The binder covers a stretch of target surface made of a strand edge, an adjoining helix and nearby loops bearing both greasy and charged side chains. The target is a DUF4283 domain-containing protein from Populus trichocarpa, possibly just one domain of it.

Target sequence: MQFLKGDLVRVPVWVRLYDVPLEYWTIKGLSCVTSAIEVPLHADHTTLLRKRLRYARVCVEIDASKTLVKEYDLRCPNGLFITILADHEWIPSKCNMSSLNRILTELPSSTNTLWT

The starting design is a 72-residue minibinder: PPPIIEIEYEPKYQPIFDKLHPLSQELYRLLREAEETGEEDEEEIERILDEVERTQEQLKDVDFKPYVYPNN

Folding the sequences together gives this model.
Amino acid sequence: MQFLKGDLVRVPVWVRLYDVPLEYWTIKGLSCVTSAIEVPLHADHTTLLRKRLRYARVCVEIDASKTLVKEYDLRCPNGLFITILADHEWIPSKCNMSSLNRILTELPSSTNTLWT
Amino acid sequence: PPPIIEIEYEPKYQPIFDKLHPLSQELYRLLREAEETGEEDEEEIERILDEVERTQEQLKDVDFKPYVYPNN
Repeated sequence: MQFLKGDLVRVPVWVRLYDVPLEYWTIKGLSCVTSAIEVPLHADHTTLLRKRLRYARVCVEIDASKTLVKEYDLRCPNGLFITILADHEWIPSKCNMSSLNRILTELPSSTNTLWT
Repeated sequence: PPPIIEIEYEPKYQPIFDKLHPLSQELYRLLREAEETGEEDEEEIERILDEVERTQEQLKDVDFKPYVYPNN
């Protein structure tokens, strides 16, 4: 029997993305921007409705065994860069169960999926 | 070292992105100014958001391709 290198623990978490240009604040745009660093699952509805502009909030699947990406640079057409900051939330009190599917209590997974 | 991302889309959408990008930058400038001064220009912020939403309707069919490069 062969053991895989490290059992991957994939955990859904919310990430707050700061400074994402508004042209990417669509389902396709946020999915694309987020996919560069993590597996995107959903965006919260407040982000999609633009009711909160300080950051875009996206649910992502992370590998808990790996270091989280905390920033990345978006190359703009003018040759300049915008640094996008990724602040990962931890909500253990809202997810009292240790199940991976239930660590995010405010995830809109019961209503709809950002990536269909 | 942070990774660099680049997002590609069909060239026909470029003029629409060229219109949207400065609107986004101006909005973020207004939001930072409001945070620093305590005064929010609500009318201008709403105007920009409305214009972004209207302009983004022209992107409903866009397909994005991300590219990731190692950096630093």

All structures and effects on binding here are a model's predictions, plausible at best, and none is measured.

The binder's first strand pairs with the backbone of target D73 and R75. Its two helices meet the target loop from D19 to T26, and its second strand lies near target C32 and A36. Each design adds mutations to the running best and is compared with it. Residues belong to the binder unless labelled as the target's.

## Design 1: I7L, Y28R, F64K

I7, in the first strand, sits among target Y24, C32, V33 and L74. Y28, in the first helix, touches target D19 and hydrogen-bonds to the target backbone at V20, while loop residue F64 covers target Y24, K28, G29 and C32.

Predicted binding is far weaker, and no reliable arrangement of the complex emerges. Replacing two aromatic rings with positive charges may be costly, especially beside target K28, but the mutations cannot be separated.

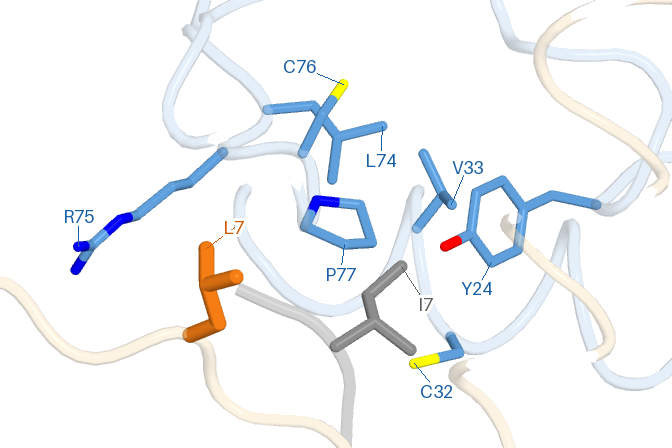
I7L is overlaid on the starting pose near target Y24, C32, V33 and L74, with the old side chain gray, the new one orange and target residues blue. Here and below, any dashes link polar atoms that lie close in one sampled model; the discussion ignores those that don't recur across predictions.

## Design 2: Y28F, T55L, Q56H

Y28 lies against target D19 and V20. In the second helix, T55 has no lasting target contact, while Q56 hydrogen-bonds to target R50 and the target backbone at L22 and E23.

This design outperforms the start in silico and becomes the running best. H56 keeps those hydrogen bonds and adds contact with target W25 and T26. F28 trades its hydrogen bond for contact with target L22, and L55 stays clear of the interface. Closer nonpolar packing may explain the gain.

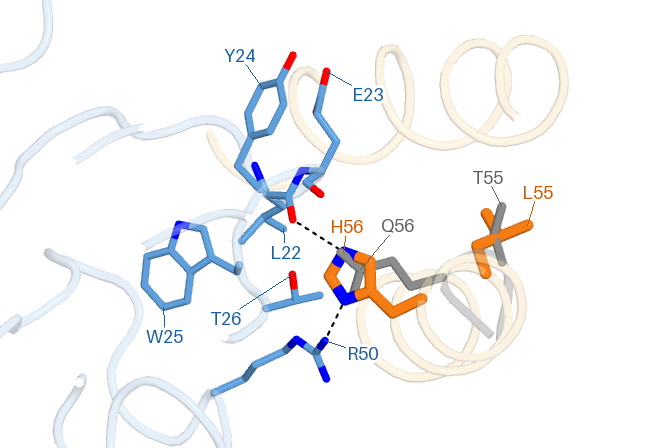
Q56H and T55L are shown with target L22, E23, W25, T26 and R50.

## Design 3: H56Y, V62Q, V68Y

H56 lies between the target's L22 loop and R50. The backbone of loop residue V62 hydrogen-bonds to target K28, and V68, in the second strand, rests on target A36.

Predicted binding is reduced. Y56 retains only contact with target R50, and the backbone bonds from positions 60 and 62 to target K28 disappear. Y68 gains a hydrogen bond to target S35, apparently too little to compensate.

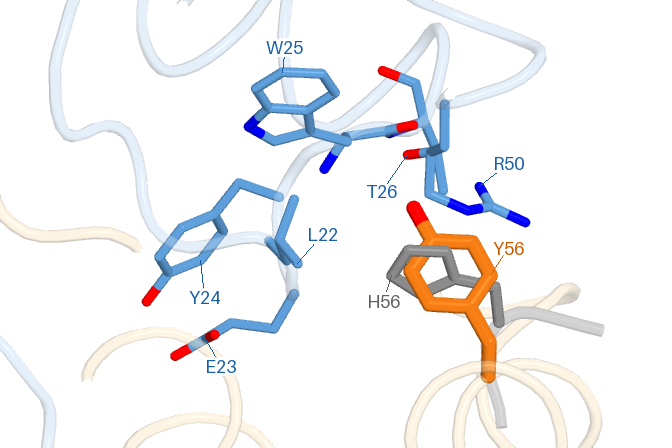
H56Y is shown beside target L22, E23, W25, T26 and R50.

## Design 4: E6D, S24T, V62R

E6, in the first strand, lies against target R75. S24, in the first helix, hydrogen-bonds to the target backbone at L22, and V62's backbone engages target K28.

The combination is computed to be strongly unfavorable. D6 forms a salt bridge with target R75, but T24 bonds to target E23 in place of the L22 backbone, and R62 loses hold of the target. Threonine's extra methyl may crowd a tight site, and arginine may be repelled by target K28.

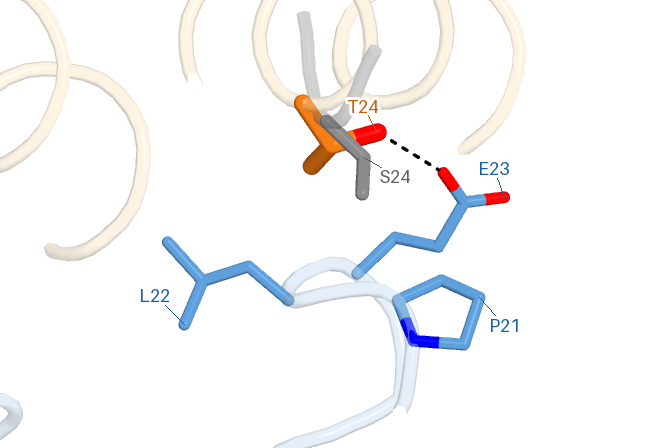
S24T is shown against target P21, L22 and E23.

## Design 5: E6G, L20F, E35T

E6 touches target R75. In the first helix, L20 touches target E23, and E35 forms a salt bridge with target R54.

The design underperforms in silico. G6 only grazes target R75, and T35 replaces the salt bridge with a hydrogen bond. F20 also reaches target L22, while H21 loses its bond to target E23. Removing two acids that face arginines is a plausible cause, and glycine also tends to destabilize strands.

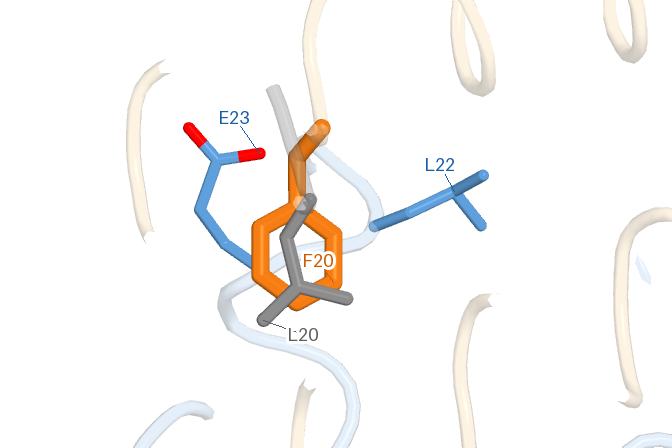
L20F is shown with target L22 and E23.

## Design 6: L49R, D61T, F64I

L49, in the second helix, contacts target R50 and L53. Loop residue D61 brushes target K28, and F64 spans target Y24, K28, G29 and C32.

Predicted binding is essentially unchanged, so the running best stands. R49 keeps contact with target L53 and bonds to the target backbone at R50, while T61 makes no consistent contact. I64 loses target Y24 but keeps the helix contacts, suggesting that a hydrophobic side chain here need not be aromatic.

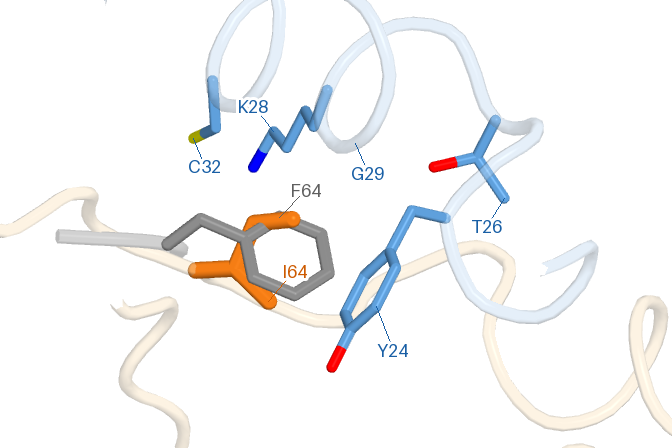
F64I is shown with target Y24, K28, G29 and C32.

## Design 7: I16T, F17M

Both positions are in the first helix. I16 has no regular target partner, and F17 lies against target E23 and Y24.

Predicted binding is improved, making this the running best. M17 keeps the same partners, and T16 remains outside the interface. H21 and S24 gain contact with target E23 and P21 respectively, although H56 loses its bond to the target's E23 backbone. Flexible methionine may let the helix settle closer, but T16 could contribute too.

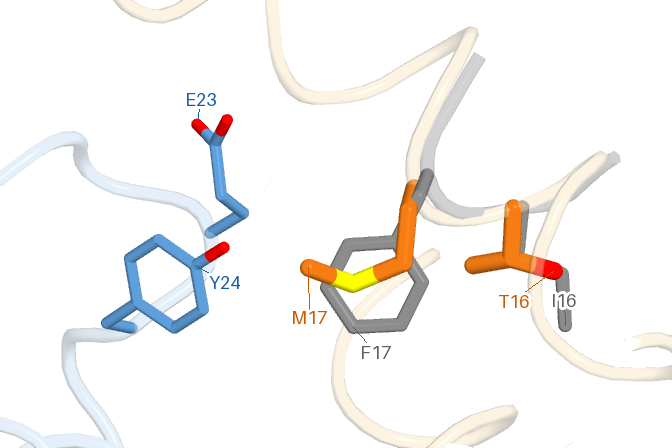
F17M and I16T are shown near target E23 and Y24.

## Design 8: M17L, L20R

M17 contacts target E23 and Y24, and L20, a helical turn away, also meets target E23.

Predicted binding is much weaker, and the model cannot place the binder with confidence. Arginine beside a glutamate looks attractive on paper, but this spot may need nonpolar packing more than charge pairing. Branched L17 could also fit poorly.

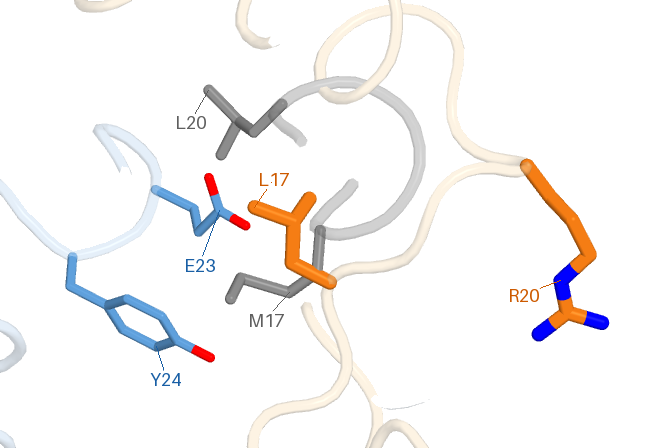
M17L and L20R are overlaid on the earlier pose beside target E23 and Y24.

## Design 9: I7W, S24Y

I7 fills the patch formed by target Y24, C32, V33 and L74. The binder's S24 touches target P21 and L22 and bonds to the latter's backbone.

The pair underperforms by a wide margin in silico. W7 keeps the old partners and adds target P77, but the tyrosine at binder position 24 loses the backbone bond. P2 and P3 also lose contacts with target E71 and V69. The bulky rings probably shift the binder, and both substitutions at position 24 have now removed the same hydrogen bond.

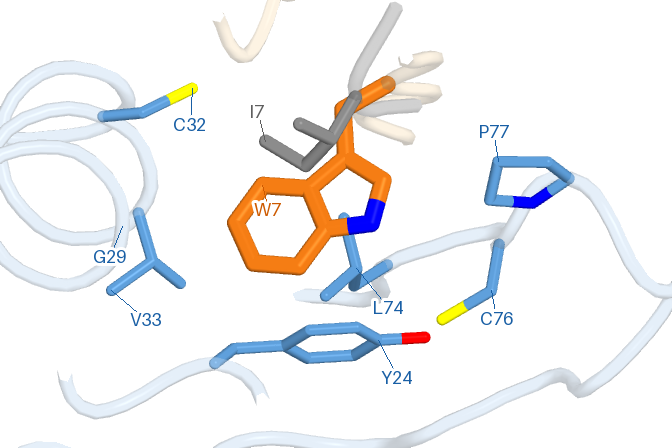
I7W is shown among target Y24, C32, V33, L74 and P77.

## Design 10: L31Y, E35D, L49K

In the first helix, L31 touches target L53 and E35 pairs with target R54. The binder's L49 contacts target R50 and L53.

These mutations are computed to be favorable and are carried forward in the running best. Y31 covers both target L53 and R54, D35 preserves the salt bridge, and K49 bonds to the target backbone at K51 while still touching target L53. A broad ring lying along leucine and arginine may help, though no mutation earns the credit alone.

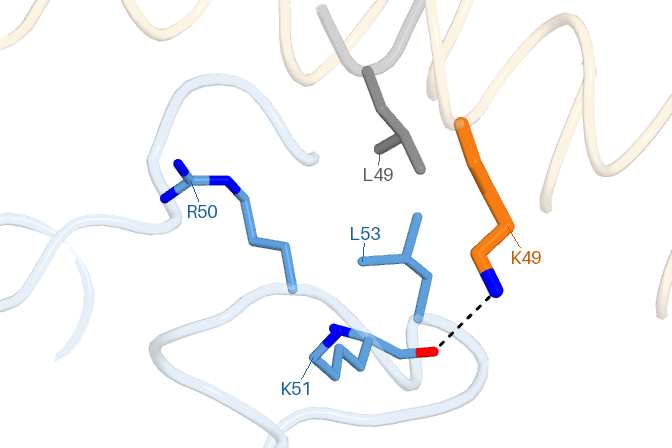
L49K is shown with target R50, K51 and L53.

## Design 11: I5T, E6K, L20R

I5 contacts target V33, A36, Y72 and L74, and its backbone pairs with the target strand. E6 now forms a salt bridge with target R75, and L20 touches target E23.

Predicted binding is sharply reduced, leaving no trustworthy model of the complex. T5 brings a hydroxyl to a greasy patch, and K6 puts a positive charge beside target R75. L20R is shared with design 8, which also makes it a suspect.

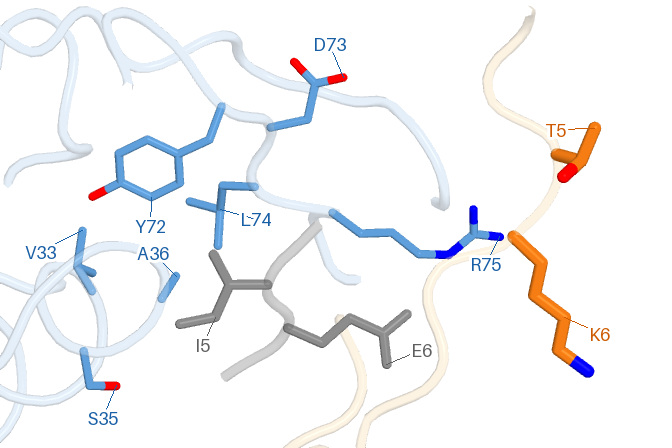
I5T and E6K are overlaid on the earlier pose near target V33, A36, Y72, L74 and R75.

## Design 12: P3A, E53D, K65R

P3 touches target A36 and Y72 and makes a backbone bond with target D73. E53, in the second helix, pairs with target R50, and K65, in the second strand, skims target C32.

The design performs about level with the running best in silico and is not kept. A3 loses the packing but retains the backbone bond, D53 keeps the salt bridge, and R65 remains peripheral. The preserved polar interactions may be what matters here.

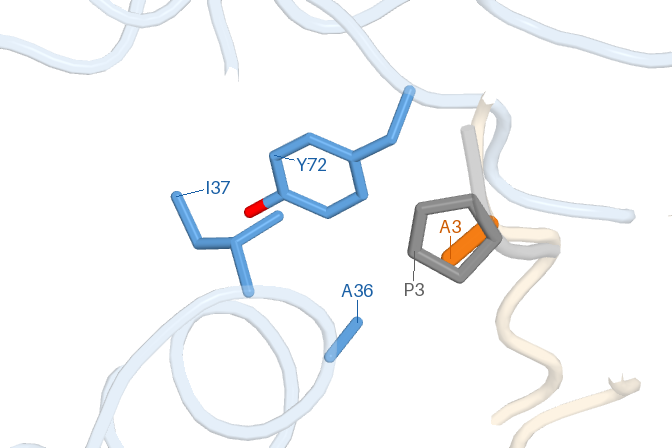
P3A is shown beside target A36, I37 and Y72.

## Design 13: I5L, F64Y

I5 sits against target V33, A36, Y72 and L74, and F64 now touches target Y24, K28 and G29.

Predicted binding shows no real change, and neither mutation is retained. L5 loses target Y72 but preserves the strand pairing. Y64 adds target T26 and C32 and bonds to the target backbone at E23, while R32 loses its salt bridge with target D19. Gains and losses may cancel.

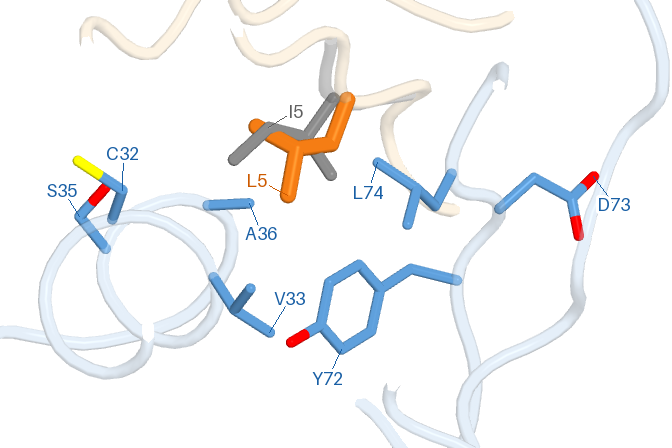
I5L is shown with target V33, A36, Y72 and L74.

## Design 14: Y9F, E40D, K49P

Two loop residues change: Y9 lightly touches target Y24 and P77, and E40 pairs with target R54. K49 contacts target L53 and bonds to the target backbone at K51.

The result is computed to be roughly neutral, leaving the running best in place. F9 settles against target P77, D40 loses the salt bridge, and P49 keeps only target L53. The lost polar interactions seem dispensable, unless F9 offsets them.

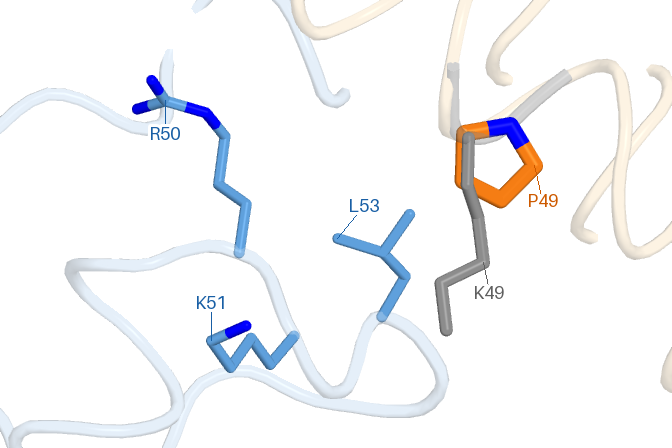
K49P is shown with target R50, K51 and L53.

## Design 15: F28L, D35R

F28 spreads across target D19, V20 and L22, and D35 pairs with target R54.

Predicted binding is weaker. L28 reaches only target D19, and R35 no longer engages the target. A smaller side chain covering less of the loop and a reversed charge facing arginine are both likely costs.

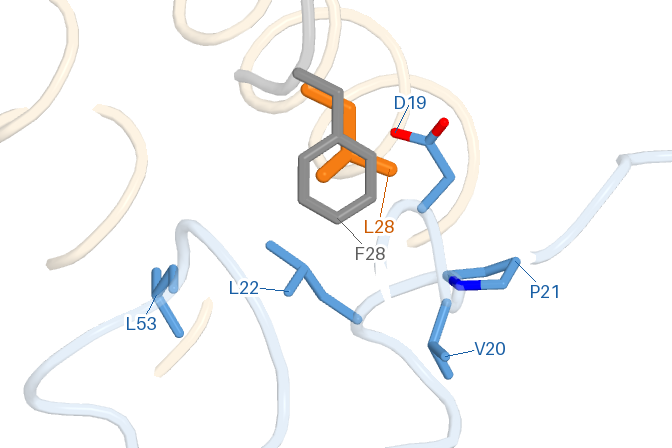
F28L is shown against target D19, V20, P21 and L22.

## Design 16: I4L, H21V, L59K

I4, in the first strand, touches target F81. H21 contacts target P21 and hydrogen-bonds to target E23, which L59 in the second helix only brushes.

The changes are computed to be unfavorable. L4 adds contact with target D73 and R75, but V21 and K59 hardly engage the target. Valine cannot replace histidine's hydrogen bond, a plausible reason given that design 5 also lost it.

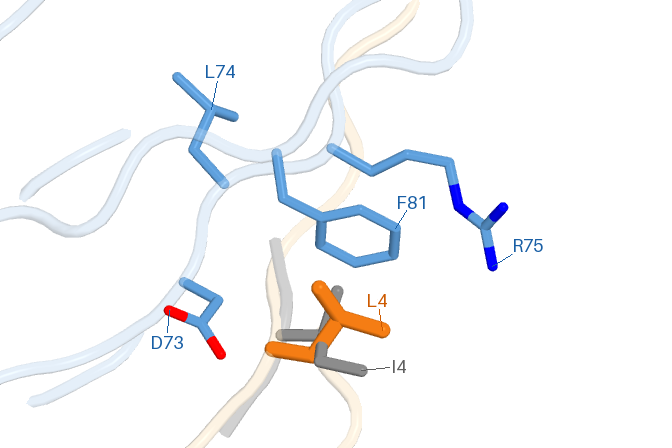
I4L is shown with target D73, L74, R75 and F81.

## Design 17: L20I, H56I, L59I

L20 touches target E23, and L59 grazes it. H56 contacts target E23, W25 and R50 and bonds to the target backbone at L22.

Predicted binding is about the same, and the running best is retained. I20 adds target L22, and I59 sits more firmly against target E23. I56 keeps only target R50, so histidine's hydrogen bond appears replaceable, perhaps by the added packing nearby.

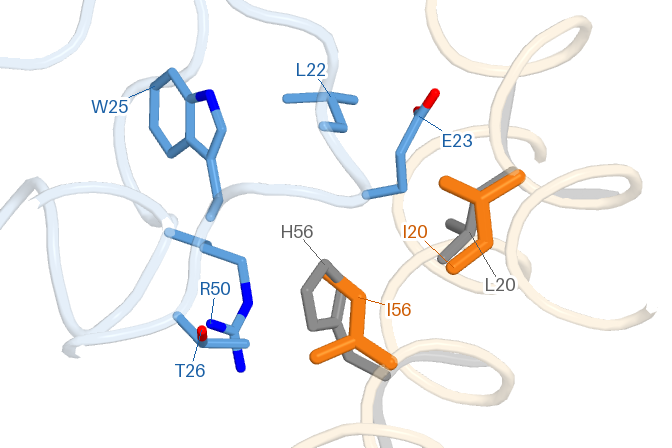
H56I and L20I are shown with target L22, E23, W25 and R50.

## Design 18: Y31S, P66T, V68I

Y31 covers target L53 and R54. In the second strand, P66 touches target C32 and V68 touches target A36.

This design underperforms the running best in silico. S31 scarcely reaches target L53, while T66 and I68 keep their partners. Losing the ring is the simplest explanation, although I5 and I7 also lose contact with target V33.

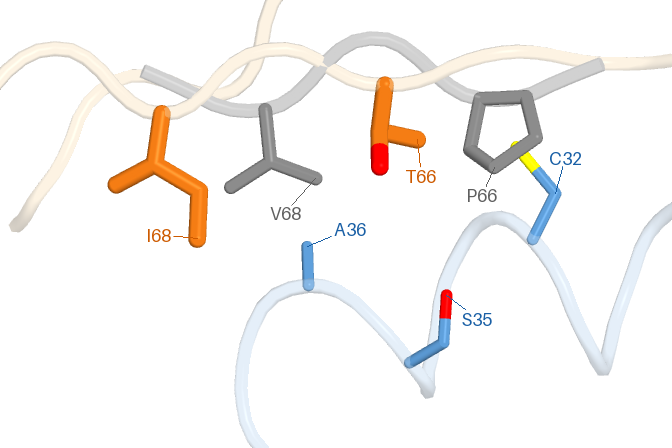
P66T and V68I are shown with target C32, S35 and A36.

## What the predictions favor

The overall best is design 10, which carries I16T, F17M, Y28F, L31Y, E35D, L49K, T55L and Q56H. Its interface is confidently modelled, and its predicted binding is far stronger than the start's.

Final sequence: PPPIIEIEYEPKYQPTMDKLHPLSQELFRLYREADETGEEDEEEIERIKDEVERLHEQLKDVDFKPYVYPNN

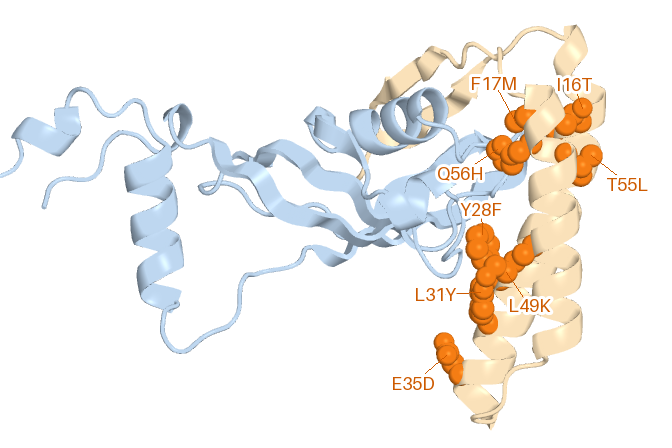
The final complex shows the target in pale blue and the binder in pale orange, with side chains that differ from the start as orange spheres.

Because mutations come in groups, preferences at single positions remain inferences. The predictions favor a strand paired with target D73 and R75, presenting aliphatic side chains at positions 5 and 7 to the patch around target V33 and L74. Isoleucine or leucine serves at 5, while only isoleucine has support at 7. Position 64 suits a hydrophobic or aromatic residue over the target helix, and V62 is best left beside target K28.

Along the target's D19 to T26 loop, the models favor methionine at 17, leucine or isoleucine at 20, histidine at 21, a small hydrogen-bonding serine at 24 and phenylalanine at 28. Histidine suits 56, though isoleucine can be accommodated. Tyrosine at 31 covers target L53 and R54, and acids at 6, 35 and 53 complement target R75, R54 and R50 respectively. Position 49 accepts varied side chains.

The changes to avoid, on these predictions, are positive charges at 6, 20, 28, 35, 62 or 64, added bulk at 7 or 24, a polar residue at 5, and smaller side chains at 28 or 31.